# Editing an antibody Fv against an XRE-family helix-turn-helix domain

The target is the XRE-family HTH domain DNA-binding transcriptional regulator from Eubacterium aggregans.

Target sequence (residues cited without a prefix): MNSRIKEIRKSLNMTQDEFGKKIGVARNSVASYEIGRRTPTEAIILSICREFRVNEEWFRTGAGDMFIAMNEDEEIAAFCGDLCAGSDPLIAKIVLYYARLSDEDKAFVRRMIEDLGHLVQ

Starting Fv (heavy chain H: and light chain L:, each numbered sequentially): VH: EVQLEESGPELVKPGASVKISCKASGYSITKYPVNWLRQKPGQGLEWIGWVHEDYTAYNEKFKDKATLTADTSSSIVYMHLSSLTSDDNAVYFCTREDLGIGLDYWGEGTLLTVSS VL: DILMTQTPLSLPVSLGDQASISCRSSQSLLDDKGNNYLEWYLQKPGQSPTLLIYKASNRFSGVPDRFSGSGSGTDFTLKISRVEAEDLGVYYCFQTFSDSFTFGAGTKLEVK

A model of the two together, with the target as the first chain:
């Protein structure tokens, strides 16, 4: 379990300080967990799983995938949140440009996208 | 046999820096953290921090004073102390930590004297 | 930081007496698995400290059985059933429960 804390943190490209701030522990505590000095309490285990969408069975036992899969709606919501935070200004402009198109032009663009999707299937 | 050999006494001027070494023999420093403590003349023990490979933890009091590093190839642990004042006059100990137990082997201590 | 309060600060004894040293922490040192993160150390004059007791009550290897540790949570005690000359020195309690480790101020065990 303790070594999987480092795996989670590295997968998320986080420092020990950033990781600790998300779960309400000091950087020293994260370091202690990762070297096996301390085992996290049940509260900390649940906080890690909740905060980072970690599969609890994997975290405790190593079985299964590290992360809980998002459904398509959750994936879209997360992507939109990132766009609003400025993650990809070009894509944000493209989305806005599409939103401002007339209904006729939107329909044309949708047909083009559907045709491209059909070709790559 | 486990041994921790600290570098010899240091006499430095205010504002200087010093690097104290702790050479470990008889075990692998990749398996046991090393803690650093200080003891001012006639006073008790203070915990400074620990180092384990590239992992470190520090007492907040010493966070801007001490930097701990380990060289696993030479089996030496270092403590760098900066911006020294007479308040830093102390004996500095390195000690091995056996996880789940405690500080089981100790260096002899390094006397640091900052002349004012 | 967790404050560690030792009492007494000085404990004069006659050799052969029982000695008892108290350590109190400002926060519980007991985790959700039943471990107390408290250690006892002895520093003899002119020497480095040595480990006596870990996890509140376990004697470290080679420590005589006249040393015993007890307590849980915030209150801990070190007892020496019959003090010998080699037991004289300063005793420290030490907590590793928090993210910043702290010592008590020490208890000097000395001859009356």

Every structure here, and every verdict on whether an edit strengthens, weakens or preserves binding, is computed rather than measured.

## The CDR3 loops

Step 1 puts tryptophan in place of H:Glu97 and glutamine in place of L:Asp99. After these edits, the binder is predicted to bind far more loosely. In the starting design, our baseline, H:Glu97 forms a salt bridge with Arg37, while L:Asp99 rests against Ala26 and makes a backbone hydrogen bond with Asn28. The variant cannot be placed reliably on the target. Losing the arginine's charged partner is a plausible cause, though both acids go at once.

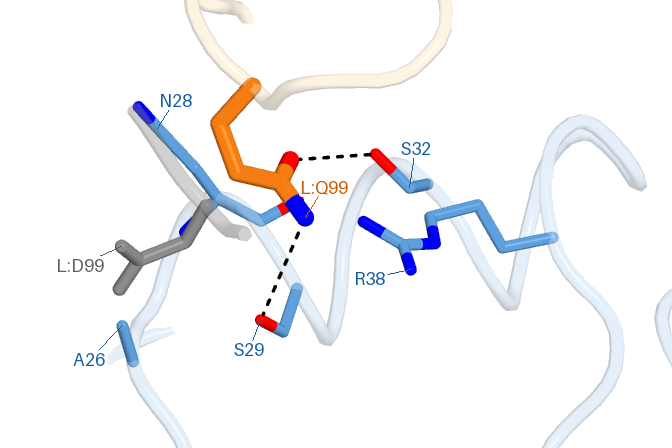
Glutamine in place of L:Asp99 near Ala26, Asn28, Ser29, Ser32 and Arg38, with the old side chain gray, the new one orange and target residues blue. Here and below, any dashes link polar atoms that lie close in one sampled model; the discussion ignores those that don't recur across predictions.

Step 2 tries valine in place of H:Glu97 and methionine in place of L:Phe101. All told, this variant is predicted to bind much more weakly, again with no trustworthy pose. Both original residues meet Arg37, the glutamate through its charge and the phenylalanine through its ring, so the pair probably dismantles the arginine's site. The baseline stands.

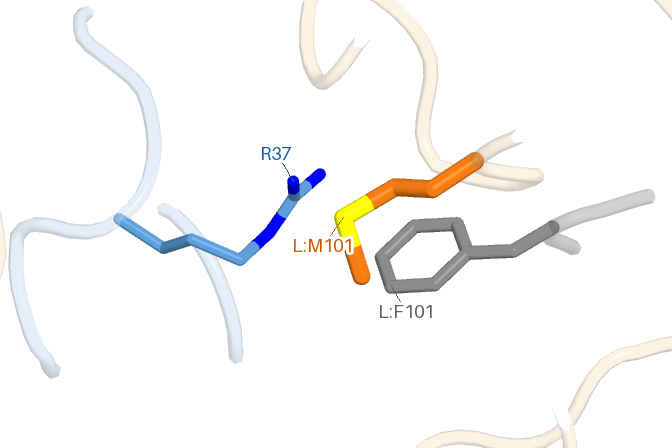
Methionine in place of L:Phe101, shown with Arg37.

## CDR-H2 and the light-chain loops

Step 3 brings asparagine in place of H:Tyr55 and tryptophan in place of H:Tyr58. Versus the baseline, the pair is predicted to bind better, and both edits carry forward. The tyrosine at H:55 hydrogen-bonds to Lys6 and Glu34. Asparagine keeps Glu34, adds a bond to Gln16 and stays against Ala31 and Ile35, while Lys6 now forms a salt bridge with H:Asp54. H:Trp58 retains the backbone bond with Asn28 and also leans on Arg27. These gains apparently outweigh the loss of CDR-L1 contacts with Thr39, Thr41 and Glu42.

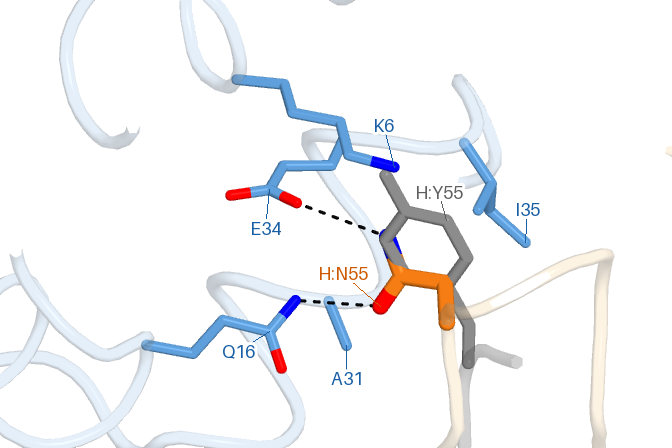
Asparagine in place of H:Tyr55, among Lys6, Gln16, Ala31, Glu34 and Ile35.

Step 4 has serine in place of H:Asp54 and glycine in place of L:Phe97. After these edits, the binder is expected to bind as before, so neither is kept. The Lys6 salt bridge goes, as do the backbone bond from L:97 to Arg38 and the packing of L:Asp99 against Asn28. A new hydrogen bond from L:Thr96 to Arg38 may compensate. The salt bridge, at least, looks dispensable.

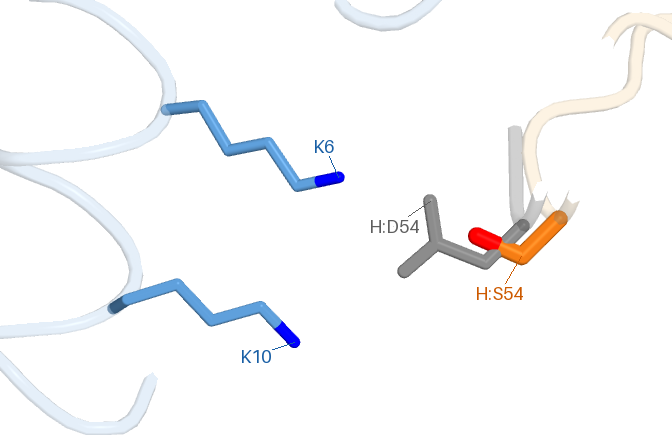
Serine in place of H:Asp54, with Lys6 and Lys10.

Step 5 puts tyrosine back in place of H:Asn55, with asparagine in place of H:Trp58. All told, the variant is expected to bind more weakly and is dropped. Tyrosine reclaims Lys6 and the CDR-L1 contacts return, but the H:Asp54 salt bridge and a bond from H:Thr56 to Arg27 disappear. H:Asn58 leaves Arg27 and only grazes Asn28. Either edit could be responsible.

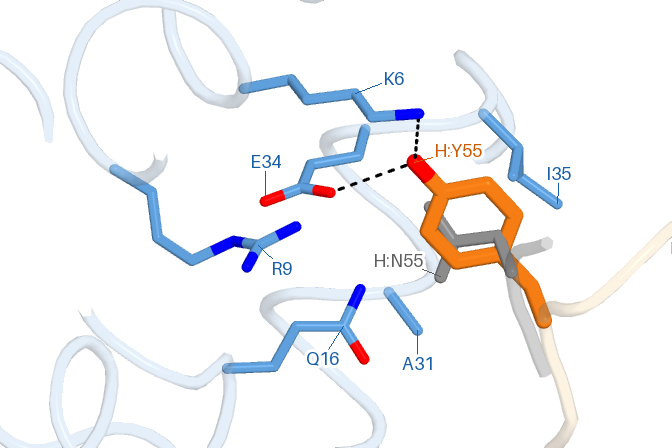
Tyrosine in place of H:Asn55, with Lys6, Gln16, Ala31, Glu34 and Ile35.

Step 6 tries glutamine in place of L:Tyr37 and histidine in place of L:Asp99. Versus the baseline, predicted binding is about equal, and the baseline stays. Either residue at L:37 merely brushes Arg38. Histidine shifts the packing from Asn28 to Ala26 but preserves the backbone bond with Asn28, which suggests that L:99 need not be acidic in this setting.

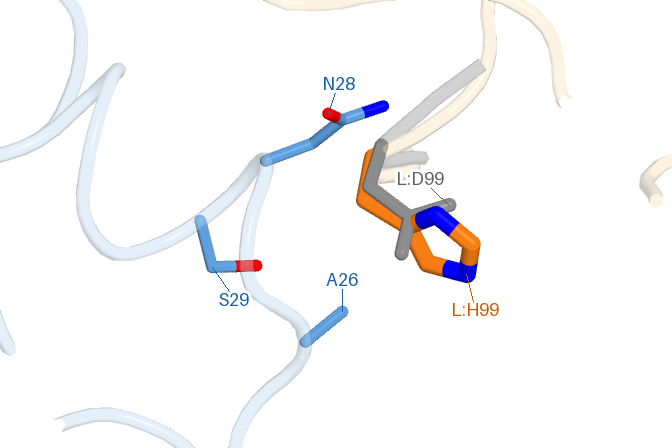
Histidine in place of L:Asp99, beside Ala26, Asn28 and Ser29.

Step 7 uses serine in place of L:Asp32 and tyrosine in place of L:Phe101. After these edits, the binder is predicted to bind far more loosely, and both are discarded. Neither residue at L:32 holds on to the target. The tyrosine still lies against Arg37 and even hydrogen-bonds to it, and L:Thr96 adds a backbone bond to the same arginine. The contacts do not explain the drop.

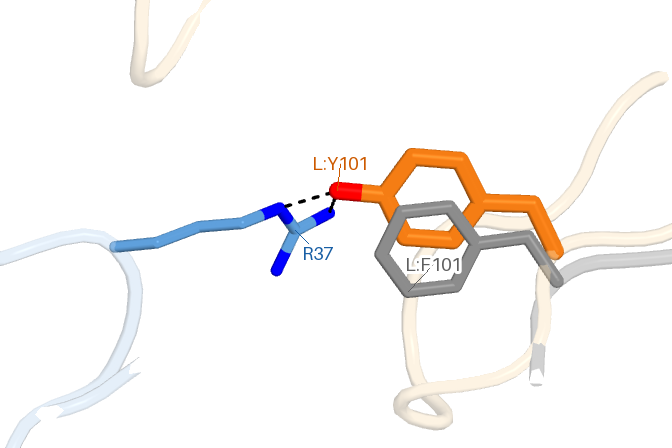
Tyrosine in place of L:Phe101, next to Arg37.

Step 8 combines tyrosine in place of H:Asn55 with phenylalanine in place of L:Ser98. All told, the variant is predicted to bind more weakly and is set aside. L:Ser98 only skims Arg38, and phenylalanine finds no lasting contact. As in step 5, tyrosine takes Lys6 and bonds from H:Asp54 and H:Thr56 are lost. The recurrence, this time with H:Trp58 intact, hints that the bulky ring unsettles its CDR-H2 neighbors.

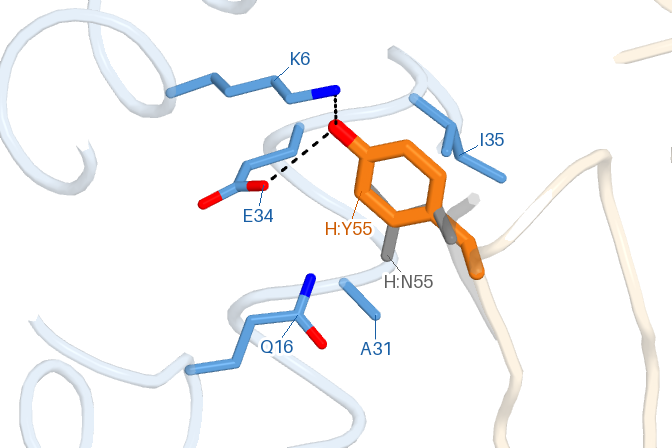
Tyrosine in place of H:Asn55, shown against Lys6, Gln16, Ala31, Glu34 and Ile35.

## The CDR1 loops, with CDR-H2 and the CDR3s

Step 9 puts threonine in place of H:Asn35 and serine in place of L:Asp32. Versus the baseline, the pair is expected to bind equally well and is not adopted. Neither position engages the target steadily, before or after. Since L:Ser32 seems harmless here, the drop in step 7 points to L:Tyr101. Perhaps its hydroxyl is poorly accommodated despite the hydrogen bond it makes.

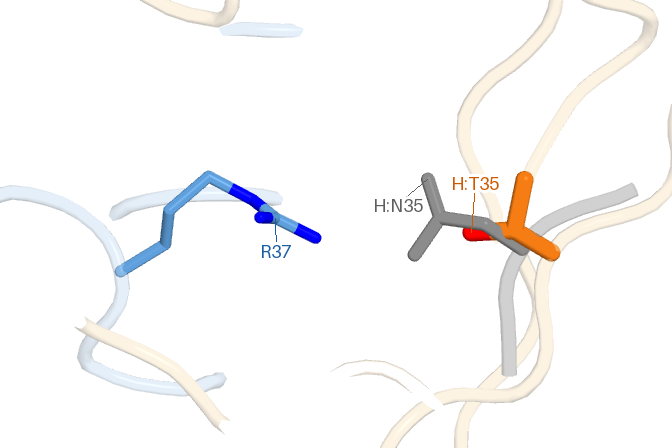
Threonine in place of H:Asn35, with Arg37.

Step 10 has glycine in place of H:Leu99 and tyrosine in place of L:Asp32. After these edits, the binder is predicted to bind more loosely, leaving the baseline unchanged. Glycine gives up the leucine's contact with Arg37, while the tyrosine reaches Thr41. An arginine has a long stem that can rest against nonpolar side chains, and that support may be worth more than a new contact at the rim.

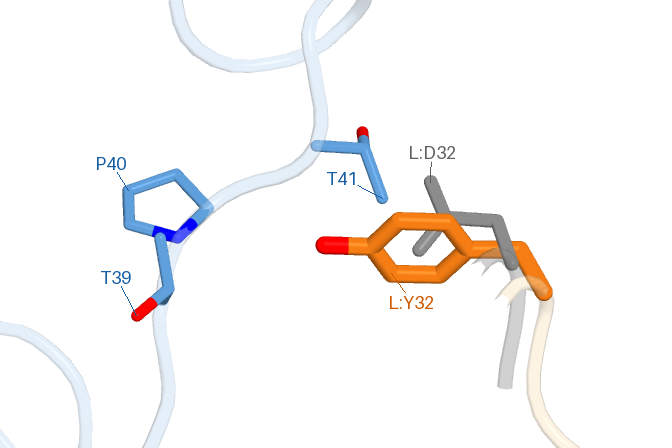
Tyrosine in place of L:Asp32, near Thr39, Pro40 and Thr41.

Step 11 tries serine in place of H:Asn55 and tyrosine in place of H:Trp58. All told, the variant is predicted to bind more weakly and goes no further. Serine keeps the bond to Gln16 but loses Glu34, Ala31 and Ile35, so it may simply be too short. Tyrosine holds the backbone bond with Asn28 and releases Arg27. New contacts from H:Asp54 to Lys10 and from L:Asp99 to Ser29 apparently cannot make up the difference.

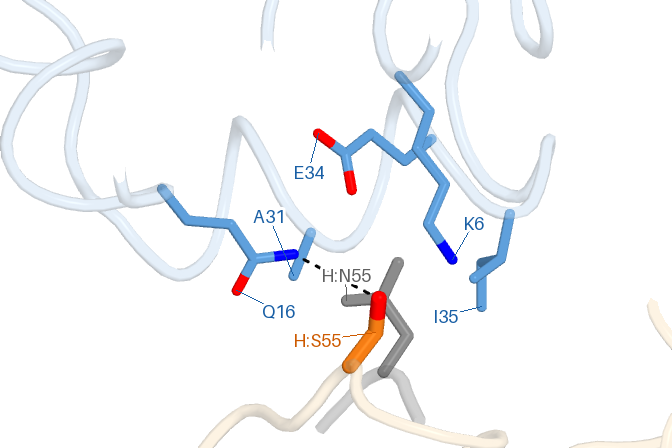
Serine in place of H:Asn55, with Lys6, Gln16, Ala31, Glu34 and Ile35.

Step 12 brings aspartate in place of H:Asn35 and tyrosine in place of L:Asp99. Versus the baseline, predicted binding is worse, and neither edit stays. The tyrosine keeps both interactions with Asn28 and adds Ala26, while H:35 remains out of steady contact. Elsewhere, H:Asn55 trades its bond to Glu34 for one to the Ala31 backbone. These changes offer no clear reason for the loss.

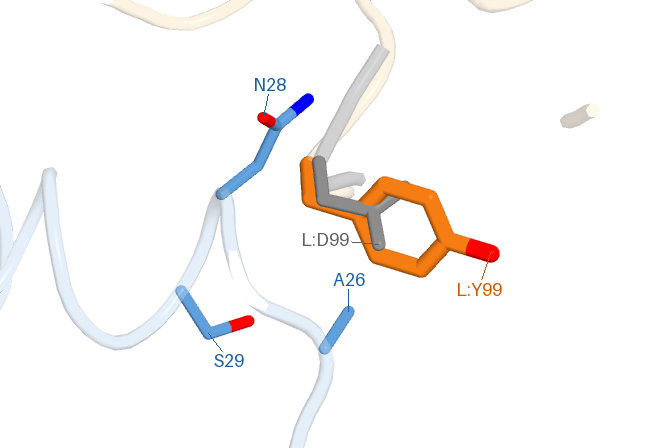
Tyrosine in place of L:Asp99, beside Ala26, Asn28 and Ser29.

## CDR-H2 with CDR-H3 and CDR-L3

Step 13 uses glycine in place of H:Thr56 and tryptophan in place of H:Leu99. After these edits, the binder is expected to bind more loosely, and the baseline holds. Glycine preserves the backbone bond with Arg27 but has no hydroxyl for the side-chain bond. Tryptophan lies against Ile35 instead of Arg37, although H:Glu97 gains some packing with that arginine. Each edit removes an arginine contact, and either could account for the result.

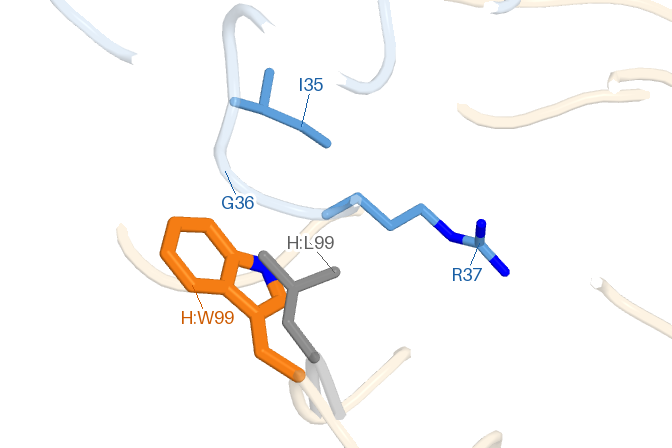
Tryptophan in place of H:Leu99, along Ile35, Gly36 and Arg37.

Step 14 puts phenylalanine in place of H:Trp58 and isoleucine in place of H:Leu99. All told, the variant is predicted to bind more strongly and becomes the baseline. Isoleucine keeps the contact with Arg37 that glycine and tryptophan lost. Phenylalanine retains the backbone bond with Asn28 but leaves Arg27, so that packing seems optional. L:Asp99 now nestles against Ser29 and hydrogen-bonds to both Ser29 and Ser32, a possible source of the gain, though neither edit can be credited alone.

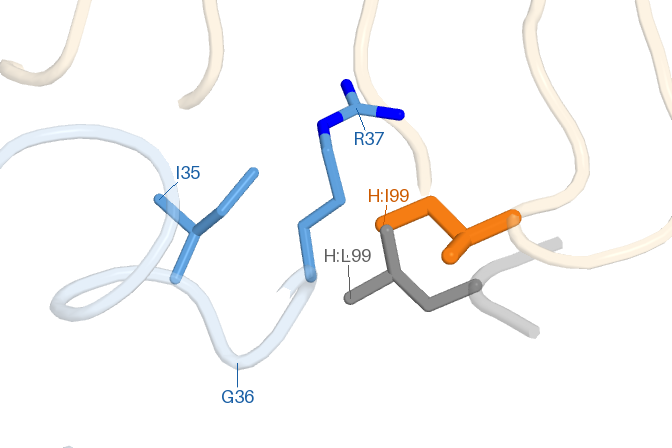
Isoleucine in place of H:Leu99, along Ile35, Gly36 and Arg37.

Step 15 has lysine in place of H:His52 and tyrosine in place of L:Ser100. Versus the baseline, the pair is expected to bind better, and both edits carry forward. Lysine touches Ile35 as histidine does, presumably through its methylenes. Where the serine hardly reaches Asn28, the tyrosine sits against it. That added surface is the visible difference, but the lysine may contribute too.

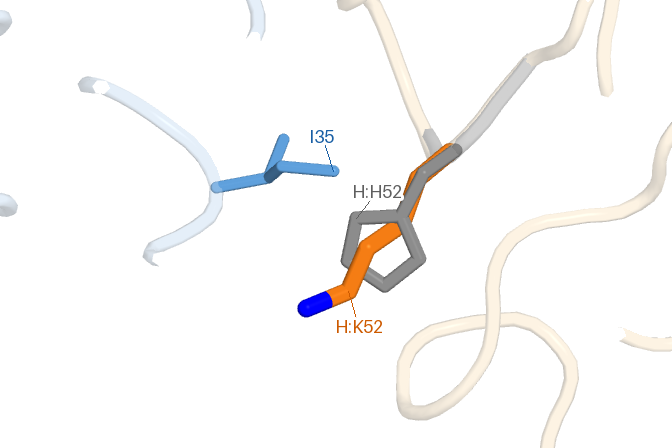
Lysine in place of H:His52, next to Ile35.

Step 16 tries leucine in place of H:Phe58 and leucine in place of L:Phe101. After these edits, the binder is predicted to bind far more loosely, and neither is retained. H:Leu58 keeps the backbone bond with Asn28, but L:Leu101 scarcely meets Arg37. Bonds also vanish from H:Thr56 to Arg27, L:Ser98 to Arg38 and L:Asp99 to Asn28, despite heavy-chain gains at Lys10, Glu34 and Ile35. Leucine probably cannot replace a flat aromatic face beside the arginine, though the H:58 edit may share the blame.

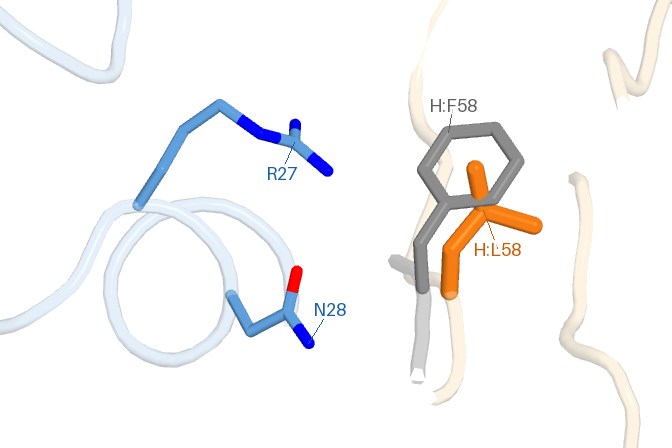
Leucine in place of H:Phe58, with Arg27 and Asn28.

Step 17 combines leucine in place of H:Asn55 with tyrosine in place of H:Ala57. All told, the variant is predicted to bind much more weakly, with no dependable placement on the target, and is dropped. In the baseline, H:Asn55 bonds to Gln16 and touches Ile35, while H:Ala57 fits against Asn28. Leucine cannot make that side-chain bond, and a tyrosine may not fit where a methyl group sits.

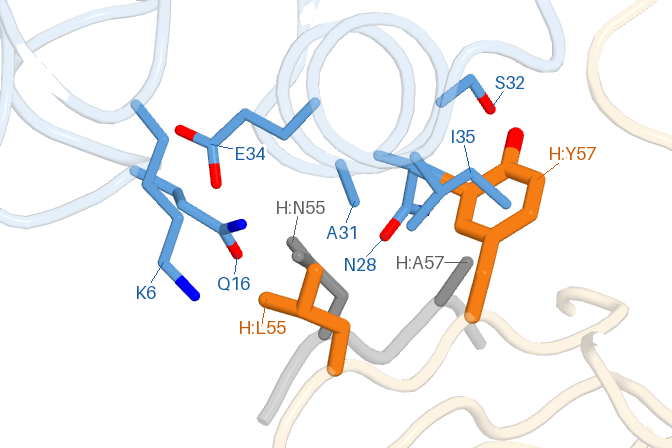
Leucine in place of H:Asn55 and tyrosine in place of H:Ala57, with Gln16, Asn28, Ala31 and Ile35.

## The resulting complex

The best design comes from step 15 and differs from the start by H:Lys52, H:Asn55, H:Phe58, H:Ile99 and L:Tyr100. It is predicted to bind far better than the starting Fv, with a confidently modelled interface.

Its sequence: VH: EVQLEESGPELVKPGASVKISCKASGYSITKYPVNWLRQKPGQGLEWIGWVKEDNTAFNEKFKDKATLTADTSSSIVYMHLSSLTSDDNAVYFCTREDIGIGLDYWGEGTLLTVSS VL: DILMTQTPLSLPVSLGDQASISCRSSQSLLDDKGNNYLEWYLQKPGQSPTLLIYKASNRFSGVPDRFSGSGSGTDFTLKISRVEAEDLGVYYCFQTFSDYFTFGAGTKLEVK

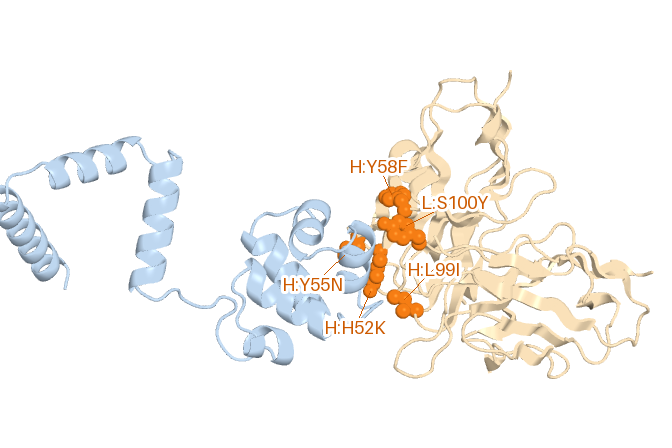
The whole final complex, with the target pale blue, the binder pale orange and side chains that differ from the start as orange spheres.

## What the target wants

The predictions favor enclosing Arg37 with an acid at H:97, a branched aliphatic side chain at H:99 and phenylalanine at L:101. H:Trp50, never edited, spans Arg37, Ala31 and Ile35. Every variant that alters H:Glu97 or L:Phe101 is predicted to bind far worse, even with a substitute as close as tyrosine at L:101.

Along the helical surface, the models favor a compact polar side chain at H:55, with asparagine reaching both Gln16 and Ile35, and threonine at H:56 for Arg27. Asn28 is surrounded by a small H:Ala57, the backbone of an aromatic H:58 and L:Tyr100, while H:Lys52 adjoins Ile35. In CDR-L3, L:Thr96, L:Phe97 and L:Ser98 hold Arg38 through backbone bonds. L:Asp99 ends up linking Asn28, Ser29 and Ser32 with a salt bridge to Arg38, although histidine is tolerated there earlier. The CDR-L1 contacts and the Lys6 salt bridge appear expendable.

The predictions argue chiefly against disturbing the Arg37 site. More tentatively, since the edits come in pairs, they disfavor glycine or tryptophan at H:99, tyrosine, serine or leucine at H:55, bulk at H:57 and a non-aromatic residue at H:58.